The starting design was an antibody Fv set against a DUF7344 domain-containing protein from Halopelagius, whose sequence here may represent a single domain.

Target: MAAKEGGNWFDGAFGDYFAVLGEEHRDAVVEILADEGSSVGLSELAERVAAETRGVSLDGLPASDVERVELSLHHNHLPKLDEAGVVAYASGEKHVAPTDDTEAADDLVGSDHPFSTV

Starting design: VH: QVQLVESGPGLVQPSQSLSITCTVSGFSLSRSHIHWVRQSPGKGLEWLGVIFRSGKTYYNAAFISRLSITKDNSKSQVFFKMNSLQPNDTAVYYCDRDNRILFASVYWGQGTLVTVSA VL: DVLMTQSPLSLPVSLGDQASISCRSSQTLVNSYGNYFFEWYLQKPGQSPKLLIYKISRQLYGVPDRFSGSGSGTDFTLKISRVEAEDLGVYYCFQRIKGSATFGGGTKLEIK

All structures and outcomes came from computational prediction, and none was confirmed by experiment. Numbering runs sequentially along each chain rather than by an antibody scheme. Binder residues are marked VH or VL, and unmarked residues belong to the target.

CDR-H3 lay against acidic helices bearing Glu24, Asp27, Glu31 and Glu52. VH Arg31, VH Arg53 and VH Arg100 formed salt bridges with Asp106, while both chains gathered around the target's loop from Asp112 to Ser116. Each candidate was built on the template, the best design so far, and compared with it.

## Candidate 1

The first swaps were VH Arg100→Tyr + VH Leu102→Thr, in CDR-H3. The arginine had paired with Glu31 and Asp106 and hydrogen-bonded to the backbone of Asp106 and Val109; the leucine had rested on Thr53. The bottom line was poorer predicted binding. No reliable pose emerged, leaving the new contacts and the cause uncertain.

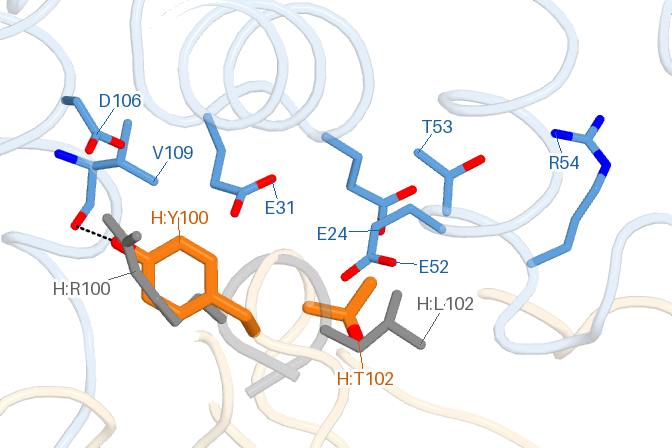
VH Arg100→Tyr + VH Leu102→Thr near Glu31, Thr53 and Asp106, with old side chains gray, new ones orange and target residues blue. Only one of the repeated predictions is pictured each time, with dashes for its possible hydrogen bonds; the text follows the consensus of the predictions, so the two can differ.

## Candidate 2

VH Asp98→Glu + VH Arg100→Ala changed an aspartate hydrogen-bonded to His113, along with the same arginine. Modelled engagement of the target intensified, and this became the template. VH Glu98 kept the hydrogen bond and also packed on His113, whereas VH Ala100 only grazed Glu31 and Glu52. The glutamate's longer reach may have helped, but the contacts did not explain why losing the salt bridges was tolerated.

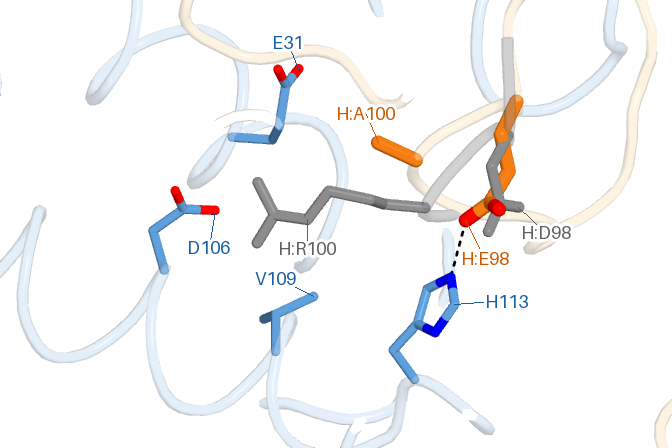
VH Asp98→Glu + VH Arg100→Ala beside Glu31, Asp106, Val109 and His113.

## Candidate 3

In VH Phe52→Thr + VL Gly99→His, the CDR-H2 phenylalanine had lain against His113 and Phe115, and the CDR-L3 glycine had brushed Phe115. Predicted affinity went up, and both swaps were kept. VH Thr52 scarcely reached Phe115, but VL His99 packed on it and made a backbone-to-backbone hydrogen bond with Pro114. VH His35 also met Phe115, suggesting that the smaller threonine let the target's ring settle among other neighbors.

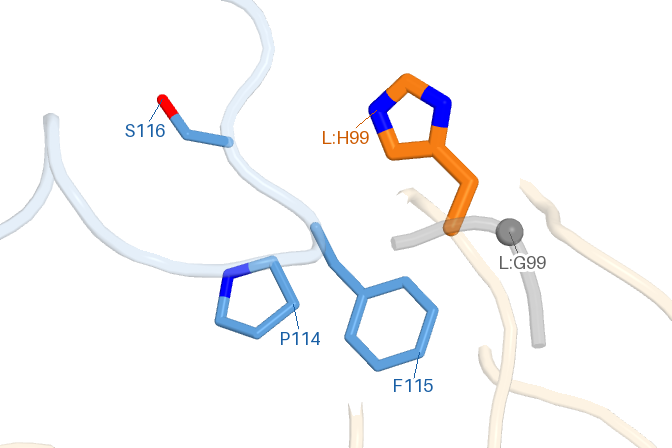
VL Gly99→His beside Pro114, Phe115 and Ser116.

## Candidate 4

VL Asn31→Phe + VL Tyr33→Arg altered CDR-L1, where the asparagine had hydrogen-bonded to Asp112 and the tyrosine had packed on it. Association was computed to be disfavored relative to the template. VL Phe31 lay on His113 and Pro114, and VL Arg33 touched Phe18 and formed a salt bridge with Asp112. These gains perhaps failed to offset losing the asparagine's bond and the packing of VL His99 on Phe115.

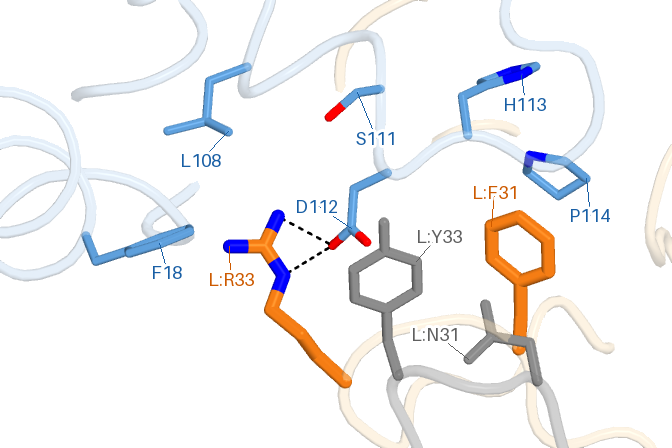
VL Asn31→Phe + VL Tyr33→Arg near Phe18, Asp112, His113 and Pro114.

## Candidate 5

VH Asn99→Val + VL Asn31→Thr replaced asparagines hydrogen-bonded to the Glu52 backbone and to Asp112, respectively. The prediction flagged this pair as probably far looser than the template. The model found no trustworthy pose. Short, branched side chains may have been unable to stand in for the amides, though neither swap was tested alone.

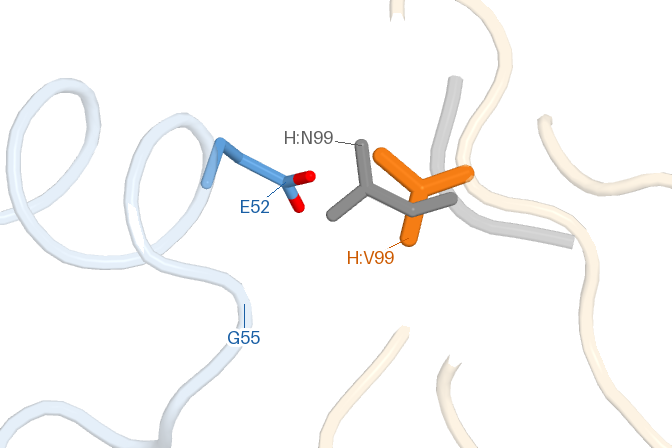
VH Asn99→Val near Glu52 and Gly55, with the variant laid onto the earlier design's pose.

## Candidate 6

VH Arg97→Gly + VH Ile101→Phe changed the salt-bridge partner of Glu52 and an isoleucine packed on Glu24, Asp27 and Ala28. In sum, predicted binding was poorer. VH Gly97 made no lasting contact, while VH Phe101 kept the old neighbors and added Glu31 and Glu52. Broader packing apparently could not make up for lost charge pairing, which included the bridge from VH Arg53 to Asp106.

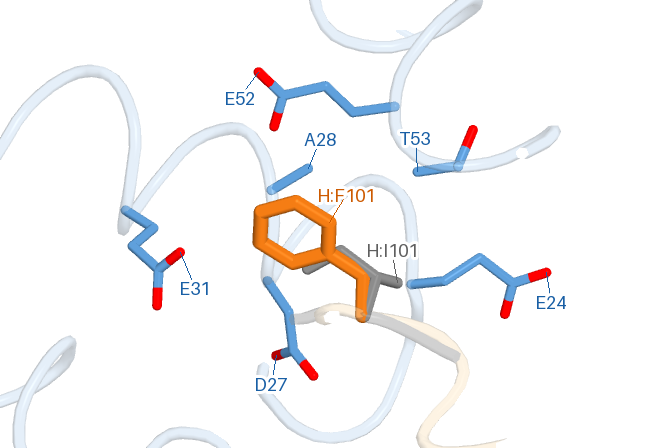
VH Ile101→Phe among Glu24, Asp27, Ala28, Glu31 and Glu52.

## Candidate 7

VH His33→Asn + VH Ala100→Arg exchanged a CDR-H1 histidine resting on His113 and an alanine resting on Glu31. Computed engagement intensified, making this the template. VH Asn33 only skimmed His113 and Phe115. The restored VH Arg100 packed on Glu31 and Val109 and held Asp106 by both salt bridge and backbone hydrogen bond. Its charge suited this acidic patch, though the asparagine may have shared the credit.

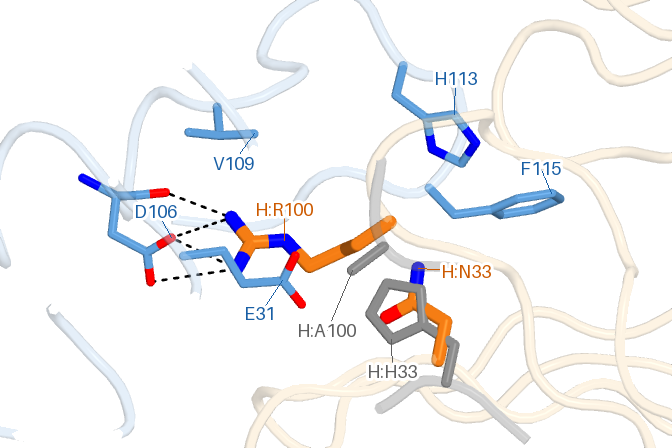
VH His33→Asn + VH Ala100→Arg near Glu31, Asp106, His113 and Phe115.

## Candidate 8

VH Arg97→Val + VL His99→Tyr involved the arginine paired with Glu52 and the histidine hydrogen-bonded to the Pro114 backbone. Predicted affinity went down. VL Tyr99 preserved that bond and packed on Pro114 and Phe115, but VH Val97 had no steady partner. As in candidate 6, the missing Glu52 salt bridge was a plausible cause.

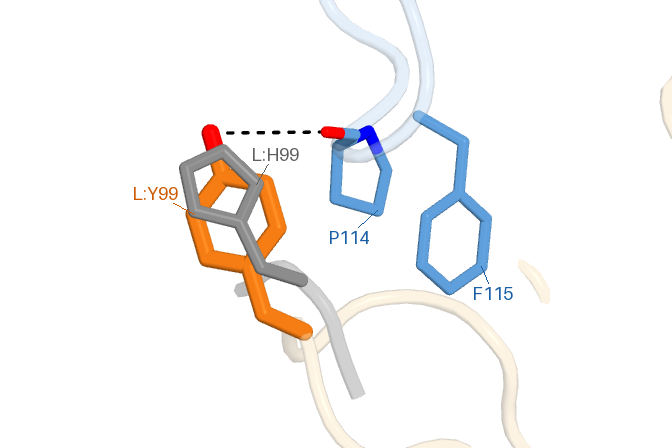
VL His99→Tyr beside Pro114 and Phe115.

## Candidate 9

Before VH Thr52→Arg + VH Ile101→Val, the threonine had touched Thr117, and the isoleucine had lain on Glu24, Asp27, Ala28 and Thr53. Modelled association was strongly disfavored relative to the template. VH Arg52 hydrogen-bonded to the backbone of Phe115 and Ser116, while VH Val101 gained Glu52 but lost Glu24. VL Ala101 also left Phe115. Crowding around that ring, or a poorer fit against the helices, could have been responsible.

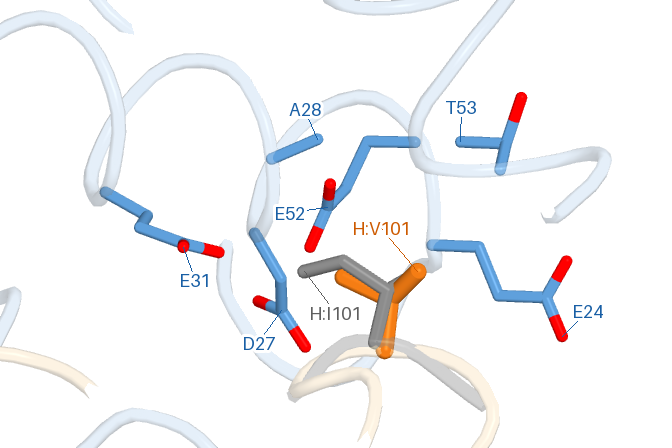
VH Ile101→Val near Glu24, Asp27, Ala28, Glu52 and Thr53.

## Candidate 10

VH Arg100→Asn + VL Tyr54→Leu replaced the arginine contacting Glu31, Asp106 and Val109, and a framework tyrosine at the edge of Glu24. The model marked the pair as probably indistinguishable from the template, which was retained. VH Asn100 packed on and hydrogen-bonded to Glu31, and VL Leu54 made no stable contact. The new bond may have compensated for losing Asp106; as in candidate 2, arginine appeared dispensable here.

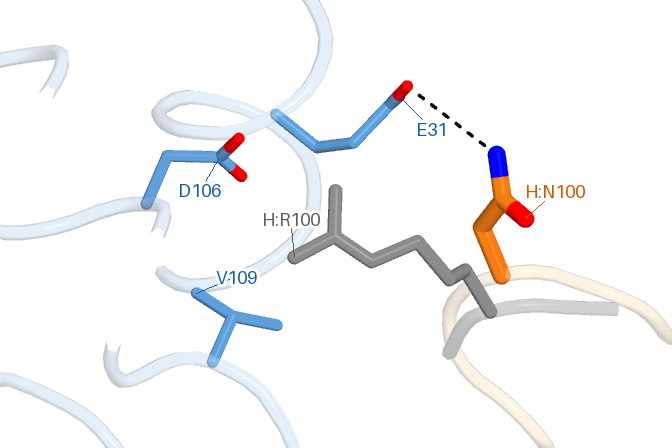
VH Arg100→Asn near Glu31, Asp106 and Val109.

## Candidate 11

VH Lys56→Val + VH Phe103→Gly changed a CDR-H2 lysine that had hardly reached Thr117 and a CDR-H3 phenylalanine packed on Gly110 and His113. The net result was improved predicted binding, and both swaps were carried forward. VH Val56 packed on Thr117, VH Gly103 only brushed His113, and VH Arg100 formed a salt bridge with Glu31. Valine plausibly suited the threonine's methyl group, and removing the ring may have let CDR-H3 settle.

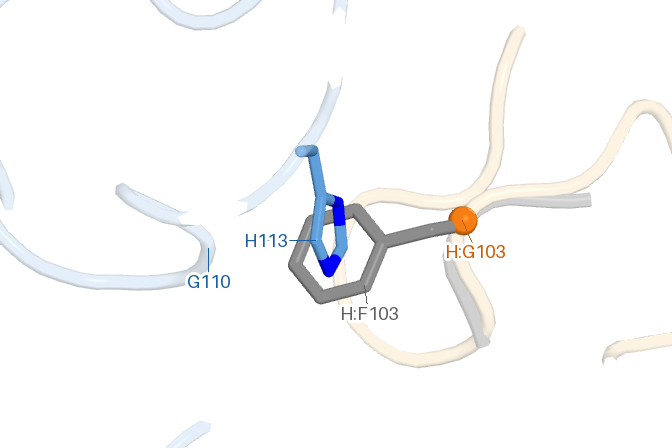
VH Phe103→Gly beside Gly110 and His113.

## Candidate 12

In VH Ser54→Gly + VL Phe37→Leu, the serine had hydrogen-bonded to Thr117, and the phenylalanine had covered Asp112, His113 and Pro114. Predicted engagement persisted essentially unchanged, and the template stood. VH Gly54 grazed Val118. VL Leu37 kept His113 and Pro114, but it and several CDR-L1 neighbors let go of Asp112. The contacts did not show why these losses cost so little.

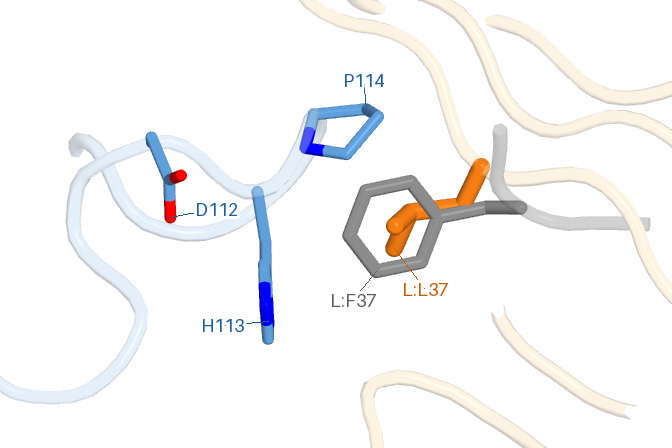
VL Phe37→Leu near Asp112, His113 and Pro114.

## Candidate 13

VH Arg100→Ser + VH Ile101→Phe replaced the arginine bridging Glu31 and Asp106 and the isoleucine spanning Glu24, Asp27, Ala28 and Thr53. Predicted affinity fell sharply. VH Ser100 hydrogen-bonded to Glu31, while VH Phe101 traded Glu24 and Thr53 for Glu31 and Glu52. Since alanine and asparagine had been tolerated at VH position 100, the bulky ring was the likelier culprit, alone or together with the serine.

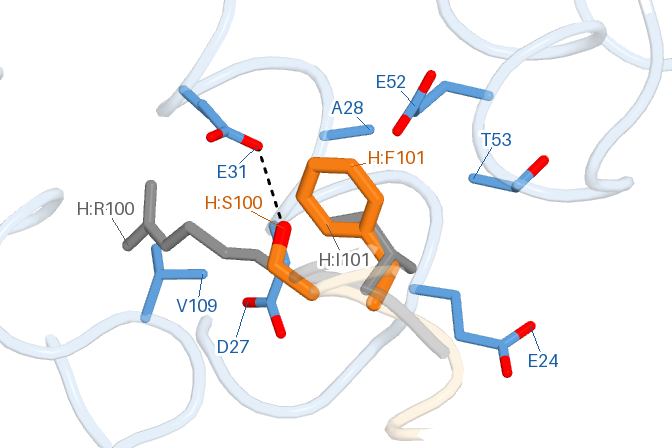
VH Arg100→Ser + VH Ile101→Phe near Glu24, Glu31, Glu52, Thr53 and Val109.

## Candidate 14

VL Tyr61→Trp + VL Ser100→Thr altered a CDR-L2 tyrosine that had packed on Arg54, Val56 and Leu61 and hydrogen-bonded to Asp65, plus a CDR-L3 serine just reaching Phe115. Computed association was on par with the template, so neither swap was adopted. VL Trp61 kept the packing and added Pro62, perhaps balancing the lost Asp65 bond. VL Thr100 remained peripheral.

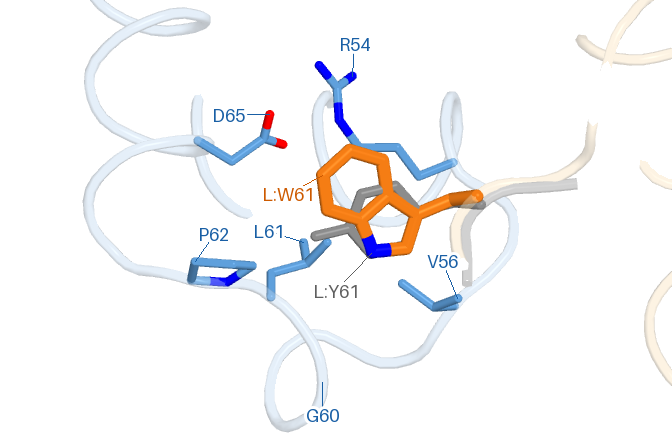
VL Tyr61→Trp among Arg54, Val56, Leu61, Pro62 and Asp65.

## Candidate 15

VH Ser28→Gly + VL Leu60→Tyr changed rim residues: the CDR-H1 serine had brushed Asp35, and the CDR-L2 leucine Arg54 and Gly55. The prediction flagged this candidate as probably looser than the template. VH Gly28 lost steady contact, while VL Tyr60 packed on Gly55 and Val56 and hydrogen-bonded to the Gly55 backbone. These contacts offered little explanation, although VH Asn33 lost a bond it made in the template to the Phe115 backbone.

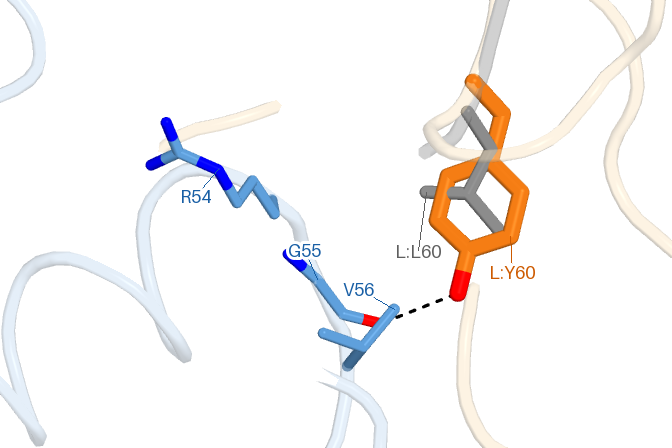
VL Leu60→Tyr beside Arg54, Gly55 and Val56.

## Candidate 16

VH Glu98→Phe + VH Ile101→Leu replaced a glutamate now only lightly touching His113 and Phe115, and the isoleucine on Glu24, Asp27, Ala28 and Thr53. The upshot was much poorer predicted binding. The pose shifted: VH Phe98 packed on Pro114, and VH Leu101 gained Glu52 but left Glu24 and Thr53. VH Asn33, VH His35 and VH Val50 all lost Phe115, suggesting that the new ring had displaced the target's loop.

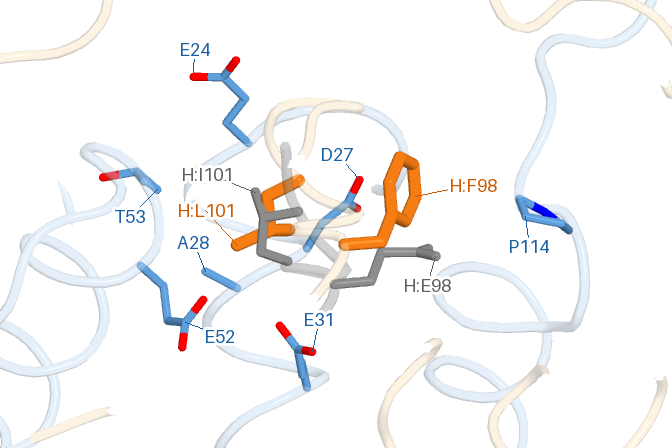
VH Glu98→Phe + VH Ile101→Leu near Glu24, Asp27, Ala28, Thr53 and Pro114.

## Candidate 17

VH Asn33→Leu + VH Asn99→Gln changed asparagines hydrogen-bonded to the backbone of Phe115 and Glu52, respectively. Modelled engagement waned. VH Leu33 packed on Phe115 but could offer no side-chain hydrogen bond, while VH Gln99 kept the backbone bond and added another to Glu52 itself. The lost polar anchor at Phe115 may have outweighed that gain.

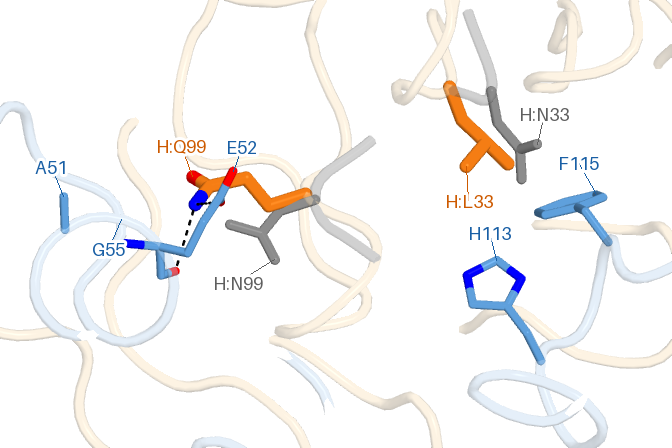
VH Asn33→Leu + VH Asn99→Gln near Glu52, Gly55, His113 and Phe115.

## The final design

Candidate 11 was the best overall, with a confidently modelled interface and far better predicted binding than the start. It carried VH His33→Asn + VH Phe52→Thr + VH Lys56→Val + VH Asp98→Glu + VH Phe103→Gly + VL Gly99→His, with VH Arg100 restored.

Final design: VH: QVQLVESGPGLVQPSQSLSITCTVSGFSLSRSNIHWVRQSPGKGLEWLGVITRSGVTYYNAAFISRLSITKDNSKSQVFFKMNSLQPNDTAVYYCDRENRILGASVYWGQGTLVTVSA VL: DVLMTQSPLSLPVSLGDQASISCRSSQTLVNSYGNYFFEWYLQKPGQSPKLLIYKISRQLYGVPDRFSGSGSGTDFTLKISRVEAEDLGVYYCFQRIKHSATFGGGTKLEIK

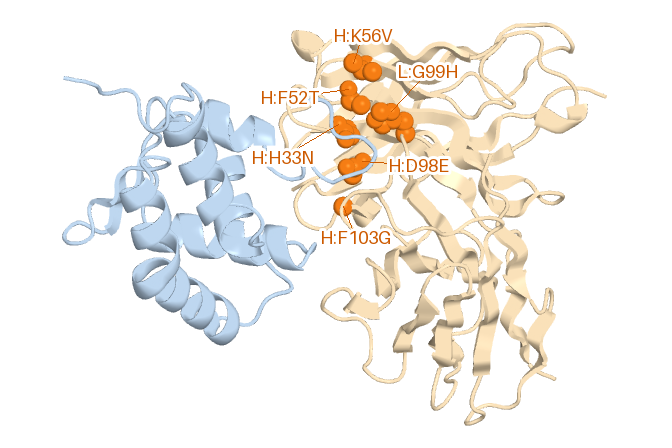
The whole final complex, with the target pale blue, the binder pale orange and side chains that differ from the start as orange spheres.

## What the target asked of a binder

Because swaps came in pairs, preferences at single positions remained inferences. On the acidic helices, the predictions favored positive charge, notably VH Arg97 against Glu52, with VH Arg31 and VH Arg53 near Asp106. VH Arg100 fitted between Glu31 and Asp106 but was replaceable in some pairings. They also favored the amide of VH Asn99 at the Glu52 backbone and isoleucine at VH position 101, against Glu24, Asp27, Ala28 and Thr53; every candidate replacing either was predicted to bind less well.

At the target's far end, the predictions favored enclosing Phe115 with VH His35, VH Trp47, VH Val50, VH Tyr58, VL Arg96 and VL Ala101, while VH Asn33 held its backbone. Compact residues suited VH positions 52, 56 and 103, and the amide of VL Asn31 suited Asp112. Either tyrosine or tryptophan served at VL position 61. The predictions argued against arginine at VH position 52, phenylalanine at VH positions 98 and 101, and extra packing bought at the cost of the Glu52 salt bridge or the hold on Phe115.